Designing a minibinder against CutA

The target was the cation tolerance protein CutA. Its binding site lay mainly across a set of beta strands, which offered hydrophobic side chains and backbone groups available for hydrogen bonding, and extended into neighbouring loops.

Target sequence: MTMLFILTMVPKGKSDELSRKIVEEKLAGCSLIVNLQDSKFFWEGKLTHEKEDLIIFKTLEKNSEKIFKRIKELHPYETPFIGQIKLDKTNTEYENWLREVIG

Starting binder sequence: HSSSSSAASSAERRRNREKLEAMKIIVEVLEKQLKDSMTEEFRRYVREFKRAARRVEENDDYSDESMEELDDLFSNILREALQ

Folding the sequences together gives this model.
């Protein structure tokens, strides 16, 4: 089963709730938060109202549709960015751990 | 270093190691997708990111303080790639 990173960006301070719900529902095995330190860069023509955090979820390919749908439902933005990166290779021990956690 | 640092330090170090591994993977993917479309600023941030990542890995220094530079460089890499 191929490991995925699922990426989304939320307003600063909103990452804990979304990430917790996704992991608690076992749609991802874990989440990582990157604080985007750069202010005032927003794309889509809107300048500088909020700083953002990046959430990186680690999950399996079988959960791709479910996690996209659930992130959309929980997301604070009306039109969120949600991206997927499929890993070409992951060490077997980590994949086994992830399968055990997700089920 | 002061409060419950040894136990929190172990969890902190493990979390940050996983974070850096994820960052490195994402940077590699972005490099492959952009190829000849990479700006000089993107290339510079990636070089600095790889240098900082190597220092953290070689020194086994996965403290939150050590990760601050990596977070900043990674944020800049994402901004350059998504614009």
């Amino acid at each position: 089963m191929t490991m995925l990173f699922i990426l989304t960006m939320v307003p600063k301070g909103k990452s804990d709730e979304l990430s917790r719900k996704i992991v608690e529902e076992k749609l991802a095995g874990c989440s990582l938060i990157v604080n985007l330190q750069d202010s005032k860069f927003f794309w889509e023509g809107k300048l500088t109202h909020e700083k953002e955090d990046l959430i990186i979820f680690k999950t399996l390919e079988k959960n791709s549709e479910k996690i996209f749908k659930r992130i959309k439902e929980l997301h604070p933005y009306e039109t969120p960015f949600i991206g997927q990166i499929k890993l070409d290779k992951t060490n077997t021990e980590y994949e086994n751990w992830l399968r055990e956690v997700i089920g | 270093h002061s409060s419950s640092s040894s136990a929190a330090s172990s969890a902190e170090r493990r979390r940050n190691r996983e974070k850096l591994e994820a960052m490195k993977i994402i940077v590699e993917v972005l490099e492959k997708q952009l190829k000849d479309s990479m700006t000089e600023e993107f290339r510079r941030y990636v070089r600095e990111f790889k240098r900082a990542a190597r220092r953290v890995e070689e020194n086994d220094d996965y403290s939150d303080e050590s990760m601050e530079e990596l977070d900043d460089l990674f944020s800049n890499i994402l901004r350059e790639a998504l614009q």

Every structure and outcome described here was computed, not measured in an experiment.

The 83-residue binder met the site with its first and third helices. On helix 1, Ala22, Met23, Ile25, Ile26 and Val29 covered target Phe5, Val34, Ile56, Ile85 and Leu87. Binder Glu18 formed a salt bridge with target Lys58, and binder Lys19 hydrogen bonded to the backbone of target Ile33. On helix 3, Phe74, Ser75 and Arg79 lay against target Val34, Leu36, Asp38 and Leu54.

The first trial, Phe74→Tyr, was predicted to leave the binder far less able to bind. The phenylalanine had rested on target Val34 and Leu54, whereas the variant could not be placed reliably. Burying a hydroxyl among hydrophobic side chains may have been costly. The starting design stayed.

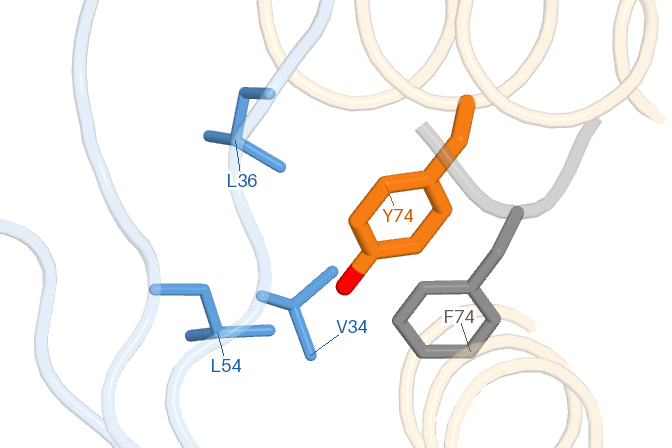
Binder Phe74→Tyr, with the old side chain in gray, the new one in orange, and target Val34, Leu36 and Leu54 in blue. The close-ups each come from a single predicted structure, whose polar contacts are dashed; the text goes by what most predictions agree on, which may be fewer bonds.

With Asp71→Glu in helix 3, the binder was expected to bind more tightly. Aspartate had only grazed target Val34 and Asn35, while glutamate, a methylene longer, settled against Val34. Binder Ile26 also gained contact with target Leu7, and binder Leu78 with target Leu36, suggesting that both helices sat more snugly. This became the best design so far.

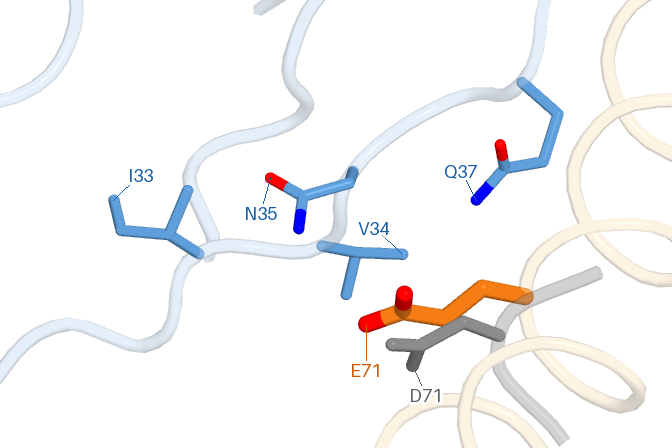
Binder Asp71→Glu beside target Ile33, Val34, Asn35 and Gln37.

Taken alone, Ile25→His in helix 1 gave weaker predicted binding than the best design so far, and was dropped. Both side chains touched target Phe5, but the more polar histidine probably suited that ring less well. Binder Leu78 also lost contact with target Leu36.

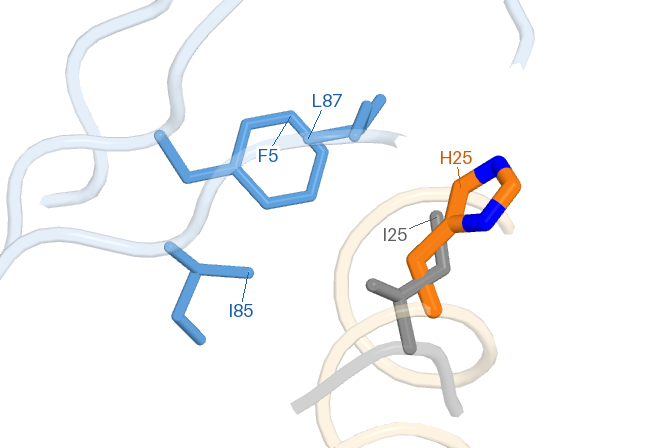
Binder Ile25→His beside target Phe5, Ile85 and Leu87.

For Glu18→Lys/Ile25→Tyr/Phe74→Tyr/Arg79→His, the prediction was a large setback, with no dependable binding arrangement. This rejected set put a positive charge where the binder had paired with target Lys58, and enlarged the residue on target Phe5. It also contained Tyr74, already very damaging alone, so the other changes could not be judged.

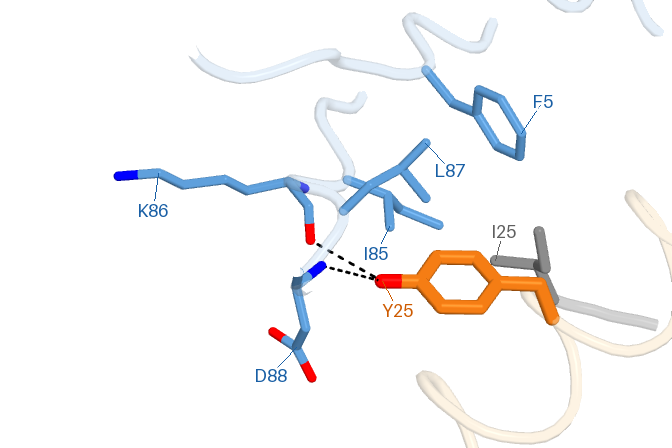
Binder Ile25→Tyr beside target Phe5, Ile85 and Leu87.

Ser75→Tyr, in helix 3, sharply lowered computed affinity and was discarded. Serine had touched target Leu36 and hydrogen bonded to the backbone of target Gln37. Tyrosine kept the Leu36 contact, reached target Met9 and bonded to target Glu52 instead. Other contacts appeared, but binder Met23 left target Val34, and binder Leu78 moved from target Leu36 to Leu54. The large ring apparently bought new contacts at the expense of the overall fit.

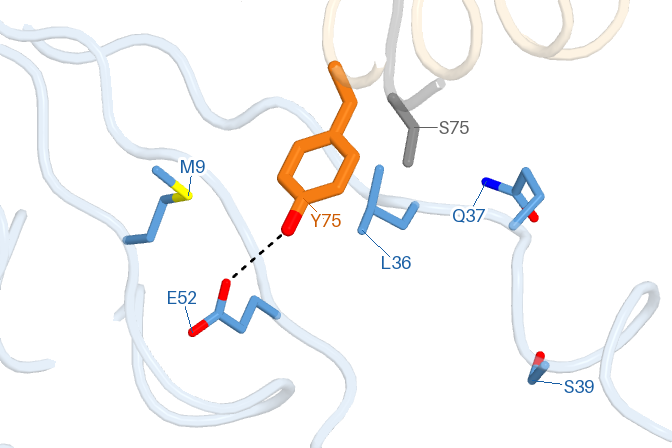
Binder Ser75→Tyr beside target Met9, Leu36, Gln37 and Glu52.

The helix 3 set Phe74→Leu/Leu78→Lys/Arg79→Asn/Leu82→Ala was predicted to leave the binder much less able to bind, and was not kept. No convincing complex emerged. Binder Phe74 and Leu78 had together covered target Val34, Leu36 and Leu54, so reduced hydrophobic cover was a plausible cause.

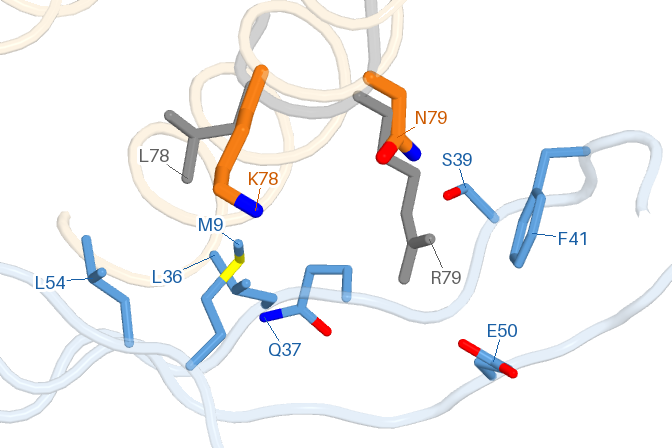
Binder Leu78→Lys/Arg79→Asn, overlaid on the earlier design's pose, near target Leu36, Gln37 and Leu54.

With Arg15→Glu/Glu18→Arg/Lys19→Gln/Phe74→Tyr, the binder was expected to bind far more loosely, and its placement became uncertain. The set removed the acidic partner of target Lys58 and the lysine that bonded to target Ile33, but Tyr74 again might have accounted for the loss by itself. None of these changes was retained.

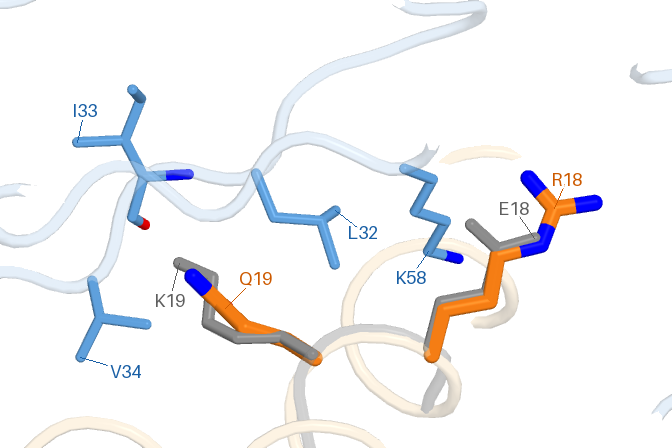
Binder Glu18→Arg/Lys19→Gln, overlaid on the earlier design's pose, near target Leu32, Ile33, Val34 and Lys58.

On its own, Phe74→Ser gave weaker modelled binding than the best design so far, and was set aside. The small, polar serine made no lasting contact where the ring had covered target Val34, Leu36 and Leu54, probably leaving that patch underfilled. The salt bridge from binder Glu18 to target Lys58 also disappeared.

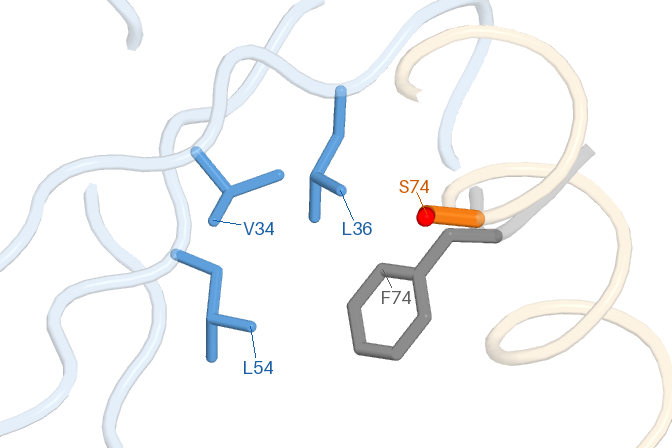
Binder Phe74→Ser beside target Val34, Leu36 and Leu54.

Ile26→Leu/Glu71→Met/Leu78→Phe/Arg79→Met amounted to a predicted setback and was dropped. Binder residue 26 traded target Ile85 for Phe5, residue 71 added target Asn35, and residue 78 moved from target Leu36 to Leu7 and Leu54. Binder Met79 made only glancing contact, and binder Lys19 came off target Val34. These mixed gains and losses did not clearly explain the result.

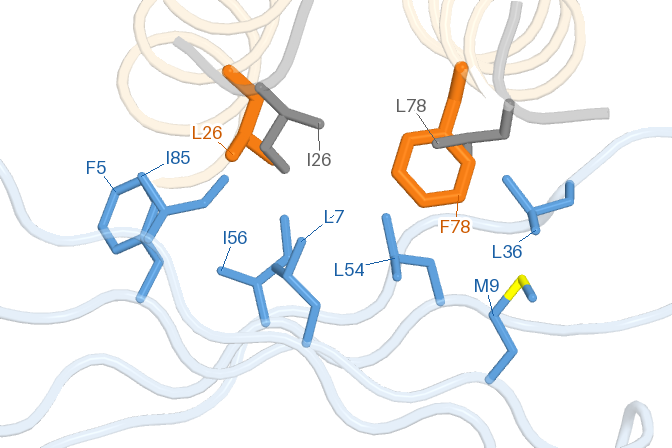
Binder Ile26→Leu/Leu78→Phe beside target Phe5, Leu7, Leu36, Leu54 and Ile85.

Phe74→Leu left computed affinity about the same, so phenylalanine stayed. Leucine only brushed target Val34 and Leu54, binder Lys19 lost its contact with Val34, and binder Glu18 lost its salt bridge. Since serine had also lost that bridge, leucine's better showing suggested that hydrophobic character at position 74 mattered more than the bridge or an aromatic ring.

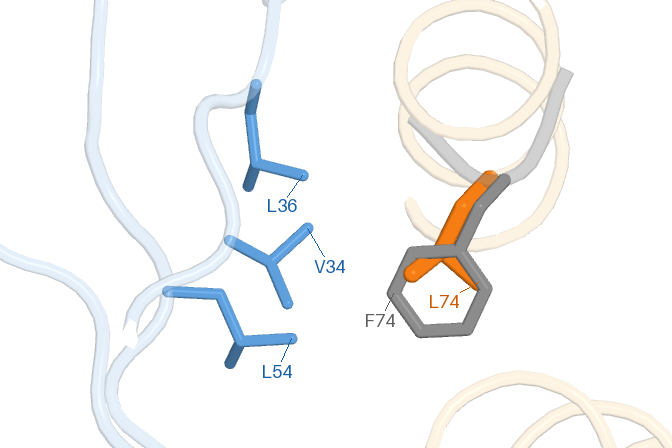
Binder Phe74→Leu beside target Val34, Leu36 and Leu54.

Leu78→Lys was predicted to leave the binder far less able to bind, and was rejected. Leucine had lain against target Leu36, and the variant found no reliable position, probably because a charge was poorly tolerated there. This change could have been enough to sink the earlier helix 3 set.

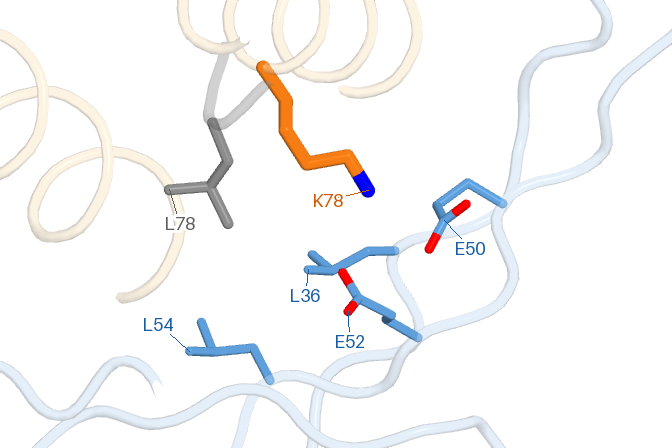
Binder Leu78→Lys beside target Leu36, Glu50, Glu52 and Leu54.

Once Asp36→Gly/Glu69→Gln/Arg79→Gln/Leu82→Met was introduced, the binder was expected to bind more tightly. Near the end of helix 3, Arg79 and Leu82 had scarcely reached the target. Now Gln79 touched target Ser39 and hydrogen bonded to the backbone of target Lys40, while the long, flexible Met82 rested on target Met9. Binder positions 36 and 69 made no steady target contact before or after. The new contacts were a plausible explanation, although no change was isolated, and all four entered the best design so far.

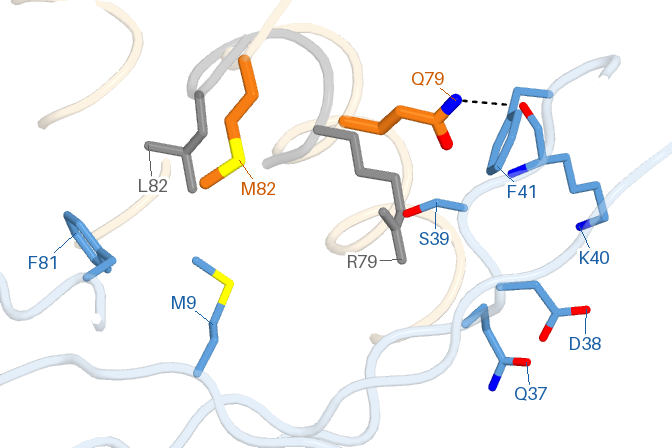
Binder Arg79→Gln/Leu82→Met beside target Met9, Gln37, Ser39 and Lys40.

Taken together, Glu18→Tyr/Glu21→Leu/Val29→Phe/Leu78→Tyr gave far weaker predicted binding and was discarded. The binder docked differently: residue 18 moved from target Leu32 to Met9 and Phe81, residue 29 left target Ile85, and residue 78 left target Leu36 for Met3, Phe5, Leu87 and a hydrogen bond to Lys58. The added rings may not have fitted the original arrangement.

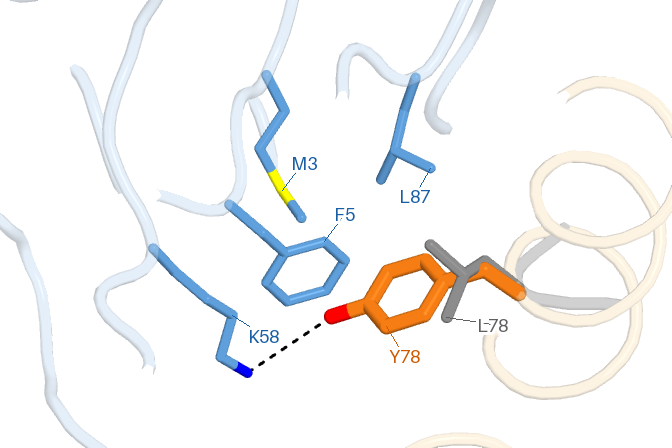
Binder Leu78→Tyr, with the old binder overlaid on the new pose, near target Met3, Phe5, Lys58 and Leu87.

For Arg15→Tyr in helix 1, the prediction was an improvement. Arginine had made no lasting contact, whereas tyrosine lay on target Leu32 and hydrogen bonded to the backbone of target Ile33. A ring bearing a hydroxyl seemed well matched to a strand offering both hydrophobic surface and a polar partner. The change was carried forward.

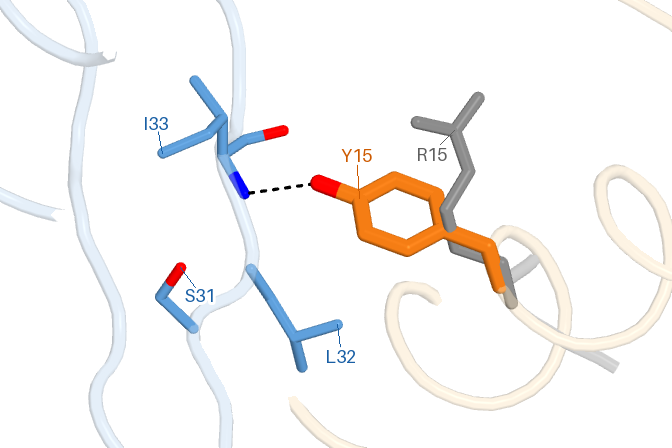
Binder Arg15→Tyr beside target Ser31, Leu32 and Ile33.

Lys19→Val/Ala22→Met/Met23→Asn/Ser75→Gln greatly lowered computed affinity, gave no trustworthy complex and was dropped. It replaced the residues bonding to the target backbone from positions 19 and 75, added bulk against target Phe5 and Ile56, and put a polar group where Met23 had met target Val34. Any of these could have contributed.

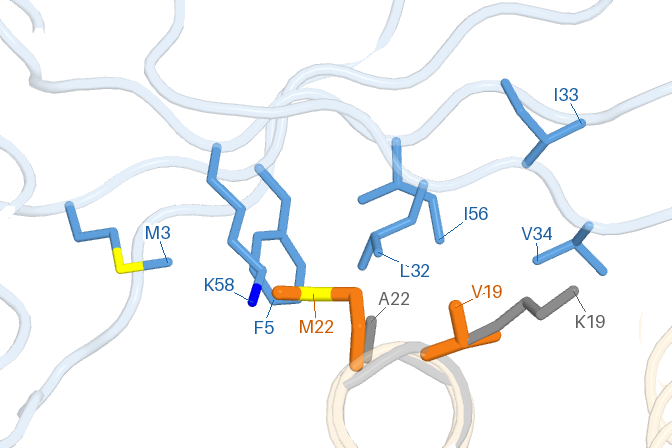
Binder Lys19→Val/Ala22→Met, overlaid on the earlier design's pose, near target Phe5, Ile33, Val34 and Ile56.

Tyr15→Trp/Ala22→Phe/Glu71→His/Gln79→Arg was predicted to leave the binder much less able to bind, and was not kept. The variant could not be docked with confidence. In the best design so far, Tyr15, Glu71 and Gln79 had bonded to the backbone of target Ile33, Asn35 and Asp38, respectively. Disrupting those bonds, or crowding binder position 22, may have been responsible.

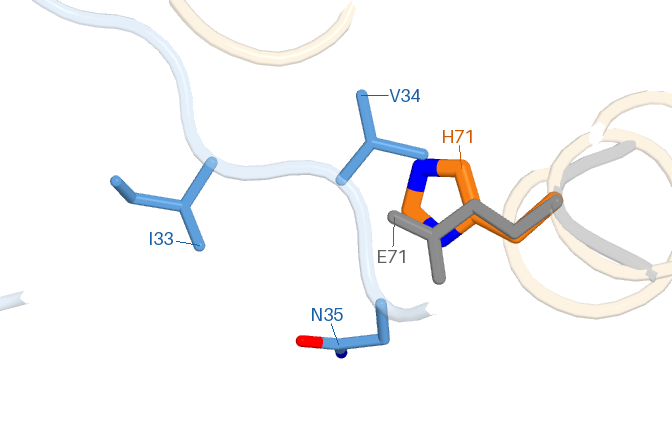
Binder Glu71→His, overlaid on the earlier design's pose, near target Ile33, Val34 and Asn35.

With Glu71→Tyr, the binder was expected to bind more loosely, so glutamate stayed. Tyrosine still touched target Val34 but lost the packing and backbone hydrogen bond at target Asn35, and binder Lys19 shifted from target Val34 to Leu32. Glutamate seemed to offer more reach than aspartate without the bulk of a ring.

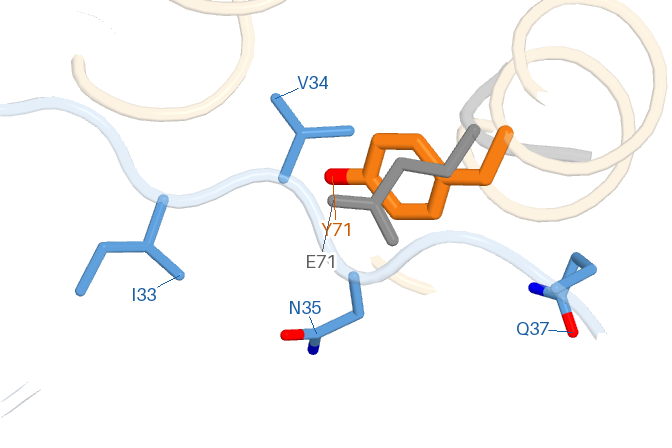
Binder Glu71→Tyr beside target Ile33, Val34, Asn35 and Gln37.

The best design overall carried Arg15→Tyr/Asp36→Gly/Glu69→Gln/Asp71→Glu/Arg79→Gln/Leu82→Met. It was predicted to bind far better than the starting design, with a confidently modelled interface.

Final binder sequence: HSSSSSAASSAERRYNREKLEAMKIIVEVLEKQLKGSMTEEFRRYVREFKRAARRVEENDDYSDESMEQLEDLFSNILQEAMQ

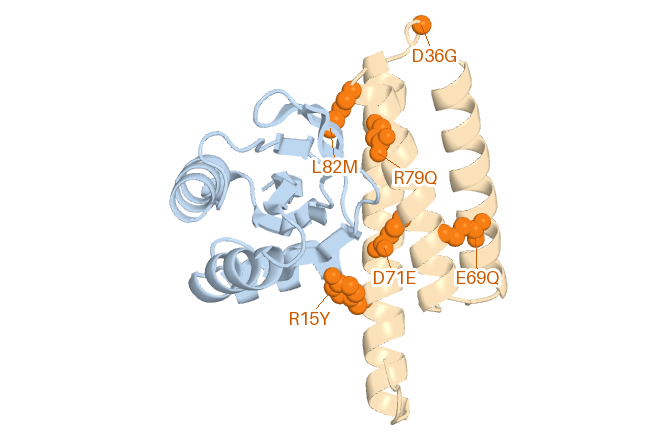
The final complex, with the target in pale blue, the binder in pale orange and the side chains that differ from the start as orange spheres.

The predictions favored a hydrophobic centre shared between two binder helices. On helix 1, a small Ala22 and nonpolar Met23, Ile25, Ile26 and Val29 covered target Phe5, Leu7, Val34, Ile56 and Ile85. On helix 3, phenylalanine or leucine at 74 faced target Val34 and Leu54, leucine at 78 met target Leu36, and methionine at 82 reached target Met9. Alongside this centre, they favored hydrogen bonds to the target backbone from Ile33 to Asp38, supplied by binder Tyr15, Lys19, Glu71, a compact Ser75 and Gln79. They disfavored histidine at binder position 25, serine at 74, lysine at 78, and tyrosine at 71, 74 or 75. Extra bulk at 22 and a positive charge at 18 also looked risky, although both were tried only alongside other changes.